A minibinder for a Flavobacteriales plasmid stabilization protein

The target is a plasmid stabilization protein from Flavobacteriales: MKPIFWSKESIVSIQNIYDYIVEKSPQNADLVVDTLFDLGDKLNIFPEKNPKEPLYNQDSIKFFPKWNFKIVYRIEKDRIYILDVFSTLKNPKNFRI

The starting design is a minibinder of 63 residues: QERYFENGAISSEEFQRLLDRFLARIEAANPPGPDPGSPAALRQRRAYRMEALRRVLELFEQA

Backbone model:
């Protein structure tokens, strides 16, 4: 299986998600962050089966949805590269590469 | 200086190792209280996890 790489932007996005949730529910913030990292680390199992990310509209760029979030990644020759993590409910402009 | 990061990214394996290393250092410097299952102890553990994450991101800034 291809190794998983996390971009700086994707890790920053998960930290920002934590900061947004922790004000309402510290327990849910922990659950969300742990789950997003765990799901991202499993993207190499069946990477081609996830849908294409509409913002990029490229066969190699996919997303995995969980709750109100999606993990956006690129399938490269030698790795799975996690580009970013977004909320599907607000601010798609926070998406970064 | 790039042993953890390659072109603005880190492998999942190295990322987990860095997080574990920073968390272990934070916990060693802050010995647990008498009740590790208390709400206060659980809040502190969450704060330590997030501090470890911040330290990993600081390495990105220095790389």
């Amino acid at each position: 299986m291809k190794p998983i790489f996390w971009s700086k932007e994707s890790i920053v996005s998960i930290q920002n998600i934590y900061d947004y949730i922790v004000e309402k529910s510290p327990q849910n913030a922990d659950l969300v962050v742990d789950t997003l990292f765990d799901l991202g680390d499993k993207l190499n199992i069946f990477p081609e089966k996830n849908p294409k990310e509409p913002l990029y509209n490229q066969d190699s760029i996919k997303f995995f949805p969980k709750w109100n979030f999606k993990i956006v990644y690129r399938i490269e020759k030698d790795r799975i590269y996690i580009l970013d993590v977004f909320s599907t409910l607000k601010n798609p402009k926070n998406f970064r590469i | 200086q790039e042993r953890y990061f390659e072109n603005g990214a880190i492998s999942s394996e190295e990322f987990q190792r860095l997080l574990d290393r920073f968390l272990a250092r934070i916990e060693a410097a802050n010995p647990p209280g008498p009740d590790p299952g208390s709400p206060a102890a659980l809040r502190q553990r969450r704060a330590y996890r997030m501090e470890a994450l911040r330290r990993v991101l600081e390495l990105f800034e220095q790389a």

All structures and binding changes here are computed predictions, not measurements.

The binder's short strand pairs with a target strand. Binder G8, I10 and S12 form backbone hydrogen bonds with target K8, W6 and I4, respectively, while binder A9 and S11 lie against target F5. From the first helix, binder F15 meets target I11 and F37. Along the second, binder M50, L53, L57 and F60 cover a target helix from Y18 to K8. At the edges, binder R46, R49 and E61 form salt bridges with target D30, D34 and K8.

1. The first mutant combines I10M and F60L, and the prediction is sharply reduced binding. Beforehand, binder I10 pairs with target W6, and binder F60 rests against target K8 and I11. The mutant has no reliable placement on the target, and this pair cannot show which mutation is responsible. The starting design stays.

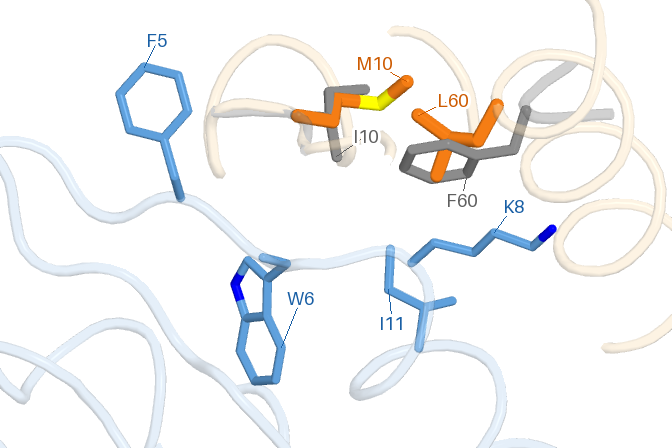
I10M and F60L beside target F5, W6, K8 and I11, with old side chains gray, new ones orange and target residues blue. Dashes in these pictures mark polar contacts in a single prediction; the text counts only contacts that most of the models share.

2. If S12E goes ahead, the best design so far is expected to remain much the better binder. Binder S12, at the start of the first helix, nestles against target I4 and hydrogen-bonds to target D41. No dependable pose emerges with glutamate, plausibly because it is longer and brings a negative charge near that aspartate.

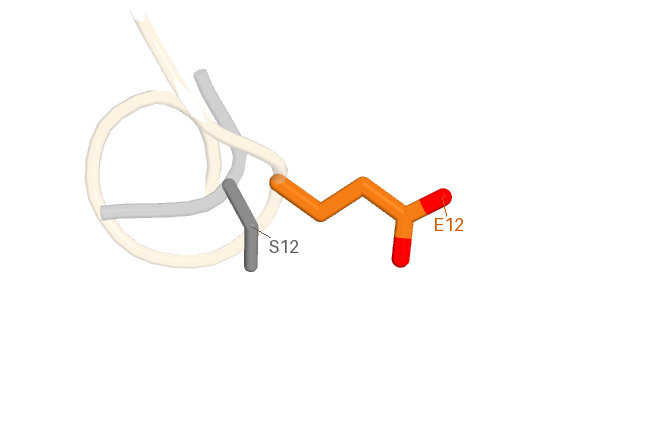
S12E, with the old binder laid onto the new pose and no target residue close enough to draw.

3. In the predictions, A9F with R46L appears neutral. On the binder's strand, phenylalanine keeps alanine's contacts with target F5 and Y81 and adds W6, S7 and L83. Binder L46 still touches target D30 but cannot form arginine's salt bridge. A gain may offset a loss, or neither may matter much. Neither mutation is kept.

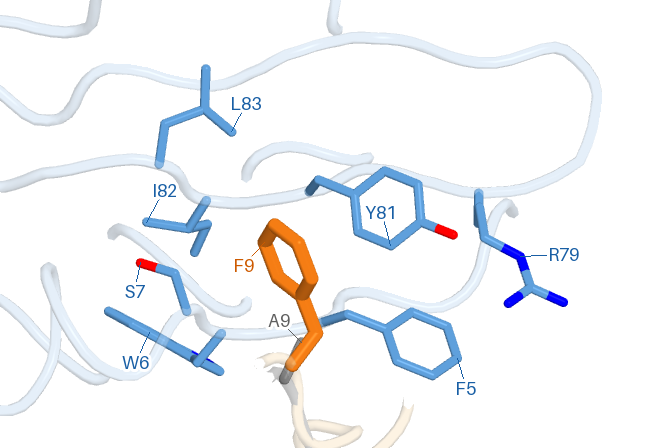
A9F among target F5, W6, S7, Y81 and L83.

4. Against the best design so far, R54S likely ties on predicted binding. Binder R54, on the second helix, only grazes target Q15, whereas serine hydrogen-bonds to it. Such a bond may gain little because both partners could otherwise bond to water. Arginine stays.

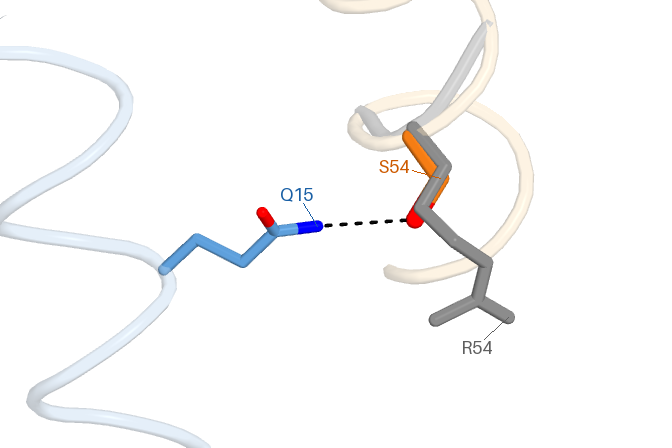
R54S beside target Q15.

5. The mutant with I10F and R46Y is expected to bind far less avidly than the best design so far. The original binder residues provide strand pairing with target W6 and a salt bridge to target D30, and the mutant cannot be placed with confidence. Losing that bridge was tolerated in mutant 3, so suspicion falls on I10F, though tyrosine could cause trouble of its own.

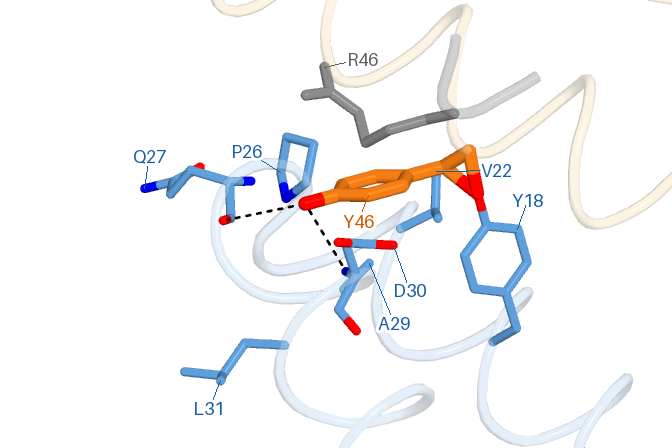
R46Y near target Y18, P26 and D30.

6. Next comes F22L, and the prediction is enhanced binding. Neither residue at this position in the binder's first helix keeps steady contact with the target, but binder F15 now also reaches target W6. The smaller leucine may let the helix settle differently, although the contacts do not establish a cause. F22L is carried forward.

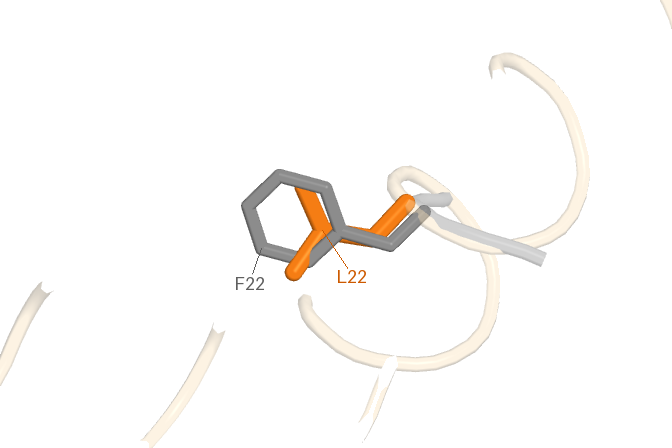
F22L, with no target residue close enough to draw.

7. If L57V goes ahead, it is expected to match the best design so far as a binder. Binder L57 lies against target I11, V12 and Q15, and the shorter valine loses I11. Meanwhile, binder L53 gains a backbone hydrogen bond to target Q15, and binder R54 a salt bridge to target D19, which may compensate. Leucine stays.

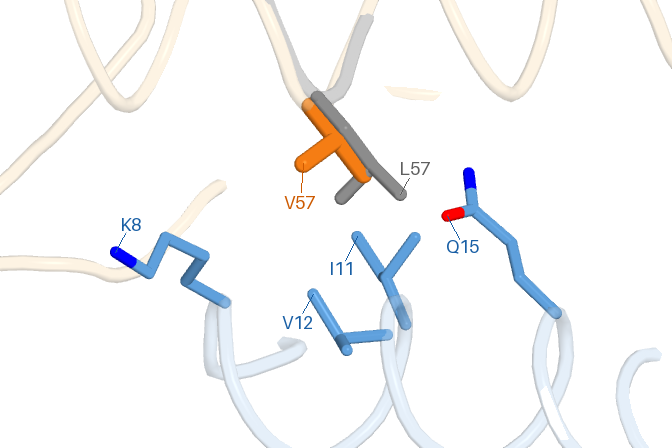
L57V facing target K8, I11, V12 and Q15.

8. As modelled, F15L appears to leave binding about the same. Binder F15 touches target W6, I11 and F37, and leucine gives up only F37. An aliphatic side chain seems to serve this hydrophobic patch about as well as a ring. The mutation is not kept.

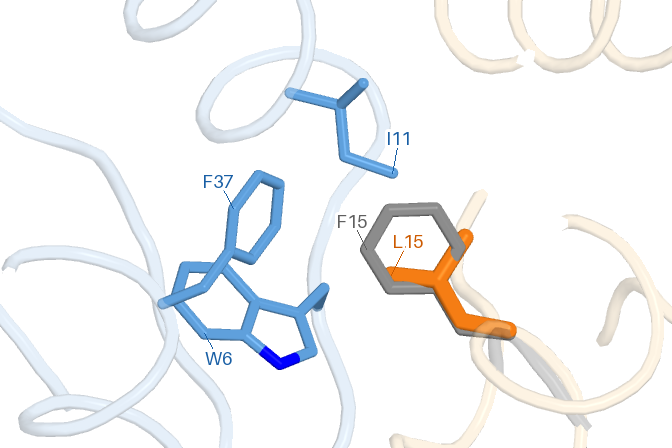
F15L beside target W6, I11 and F37.

9. Against the best design so far, E6D with L53G likely loses heavily on predicted binding. In the binder's loop, E6D removes a faint touch on target F5. Binder L53 by now sits against target I11 and F37, whereas glycine merely brushes target Q15, and binder F15 also loses target W6. Glycine removes hydrophobic bulk and tends to destabilize helices, so it is the likelier cause, but it is not tested alone.

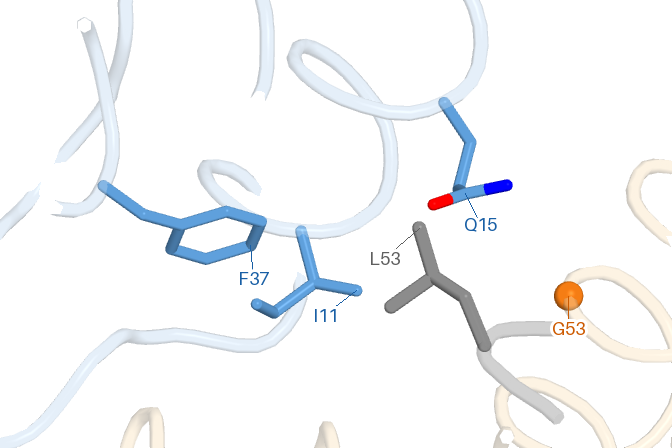
L53G near target I11, Q15 and F37.

10. The G8N mutant is expected to bind much as the best design so far does. In the loop before the binder's strand, asparagine preserves the backbone bond to target K8, leans against that residue and hydrogen-bonds to target E9. The extra contacts bring no clear advantage, so glycine stays.

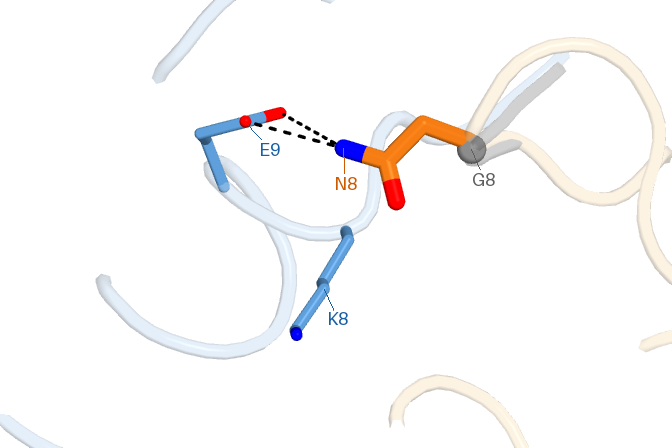
G8N beside target K8 and E9.

11. For E6M, the prediction is essentially unchanged binding. Glutamate and methionine both just skim target F5 from the binder's loop. With so little contact, trading a charge for a hydrophobic side chain probably buries little extra surface. The mutation is set aside.

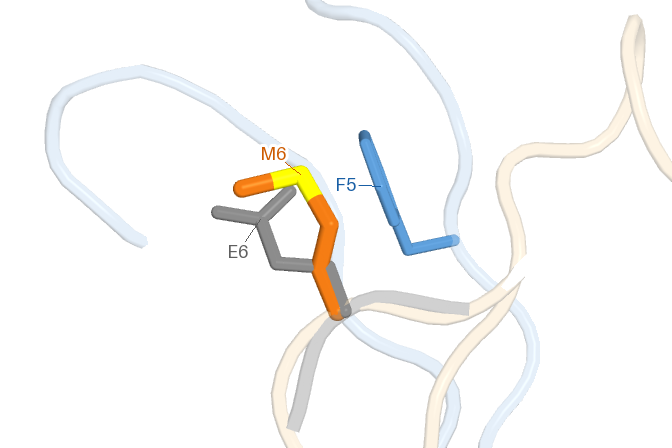
E6M beside target F5.

12. If I10M goes ahead alone, the best design so far is predicted to remain the better binder by a wide margin. Isoleucine's backbone pairs with target W6, but methionine yields no trustworthy pose. Methionine has the same backbone groups, which suggests that side-chain shape matters: beta-branched isoleucine favors strands and may hold this one in register. I10M is enough to account for mutant 1, leaving the effect of F60L unknown.

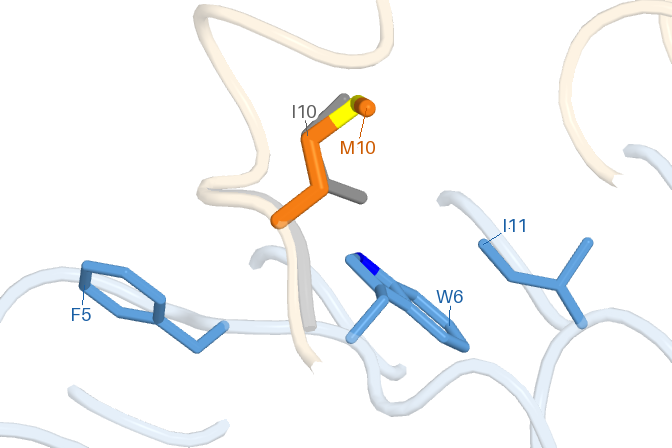
I10M near target F5, W6 and I11.

13. By computation, R54D appears neutral for binding. Like serine, aspartate turns arginine's glancing contact with target Q15 into a hydrogen bond. Even reversing the charge is tolerated, so this binder position seems to contribute little here. Arginine again stays.

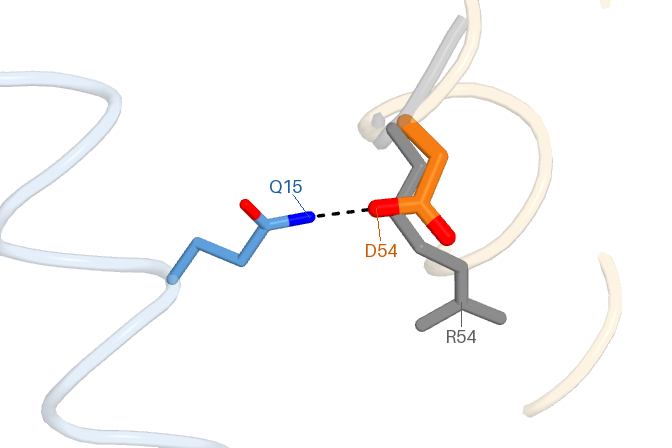
R54D beside target Q15.

14. Against the best design so far, I10M with L57M likely loses by a large margin on predicted binding. Binder I10 pairs with target W6 and binder L57 covers target I11, V12 and Q15, but the mutant's position is too uncertain to assign contacts. Since I10M does this alone, the result says little about L57M.

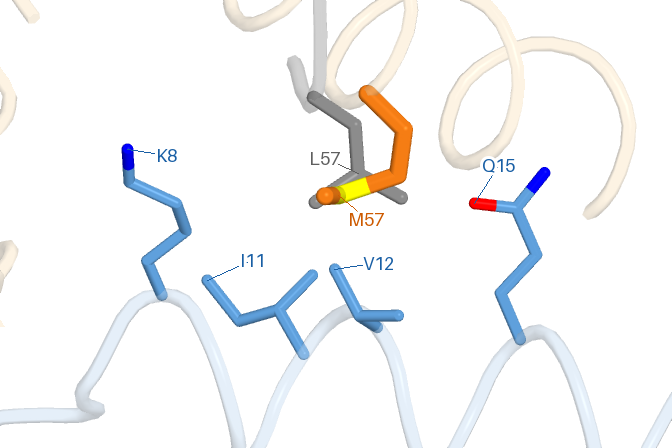
L57M near target K8, I11, V12 and Q15.

15. The mutant with R49F and F60K is expected to bind far more weakly than the best design so far. Binder position 49 trades a salt bridge with target D34 for a light touch on target V33. At binder position 60, lysine loses the ring's contacts with target K8 and I11, perhaps repelled by K8. The binder shifts, and its F15 leaves target W6. Either mutation, or both, could be responsible.

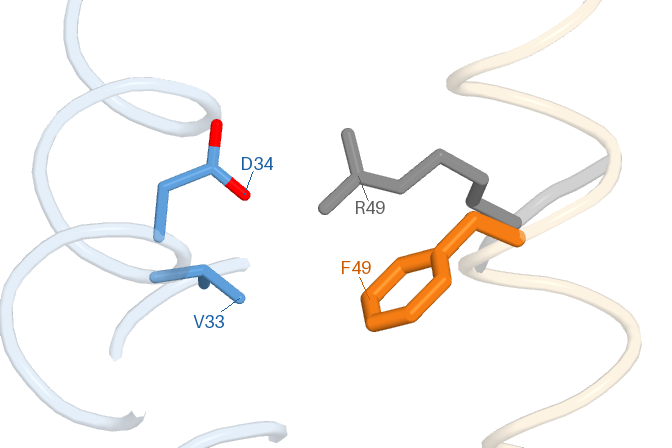
R49F beside target V33 and D34.

16. For L53I with E61D, the prediction is enhanced binding. At binder position 53, isoleucine keeps target F37 but releases target I11. Near the end of the same helix, binder E61 has only a marginal contact with target K8 by this stage, and aspartate restores the salt bridge. Binder R46 and R54 gain bridges to target D34 and D19, while binder F15 loses target W6. Better charge pairing may explain the gain, but neither mutation can be credited alone. Both are kept.

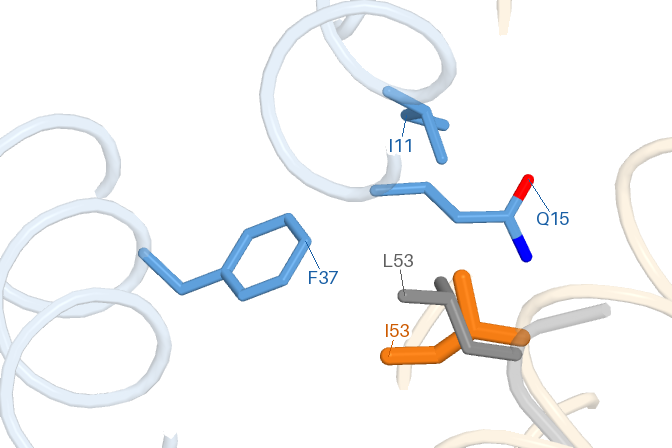
L53I near target I11, Q15 and F37.

The best design overall carries F22L, L53I and E61D. Its interface is modelled with confidence, and it is predicted to bind better than the starting design.

Final sequence: QERYFENGAISSEEFQRLLDRLLARIEAANPPGPDPGSPAALRQRRAYRMEAIRRVLELFDQA

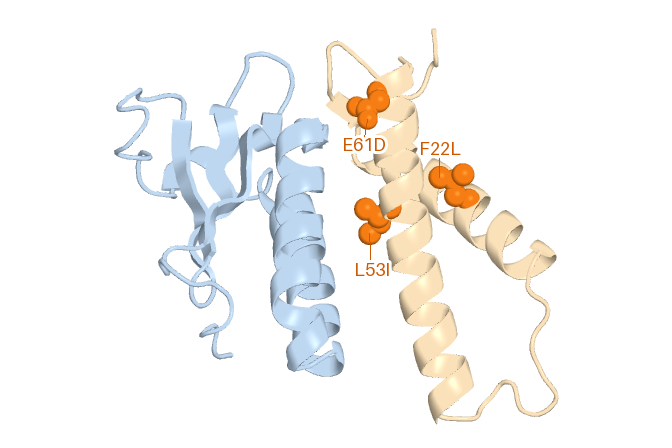
The final complex, with the target pale blue, the binder pale orange and the side chains changed by F22L, L53I and E61D as orange spheres.

For this target, the predictions favor a binder whose residues 8 to 12 pair with the backbone of target I4, W6 and K8. They favor keeping isoleucine at binder position 10, where every mutant with methionine or phenylalanine fares far worse. At binder position 12, they prefer small, neutral serine to glutamate beside target D41.

Next to that strand, the favored design sets hydrophobic side chains at binder positions 15, 50, 53, 57 and 60 against the surface around target I11, V12, Y18 and F37. Leucine at 15 or valine at 57 is tolerated, while glycine at 53 and lysine at 60 look risky, though each appears only in a double mutant. Away from the interface, leucine is preferred to phenylalanine at binder position 22.

Around the rim, the predictions favor complementary charges, with binder R43, R46 and R54 facing target D30, D34 and D19, and binder D61 facing target K8. Some of these charges seem replaceable, notably binder R54, while replacing binder R49 warrants caution. Extra contacts alone, as at binder positions 8 and 54, bring no clear gain in predicted binding.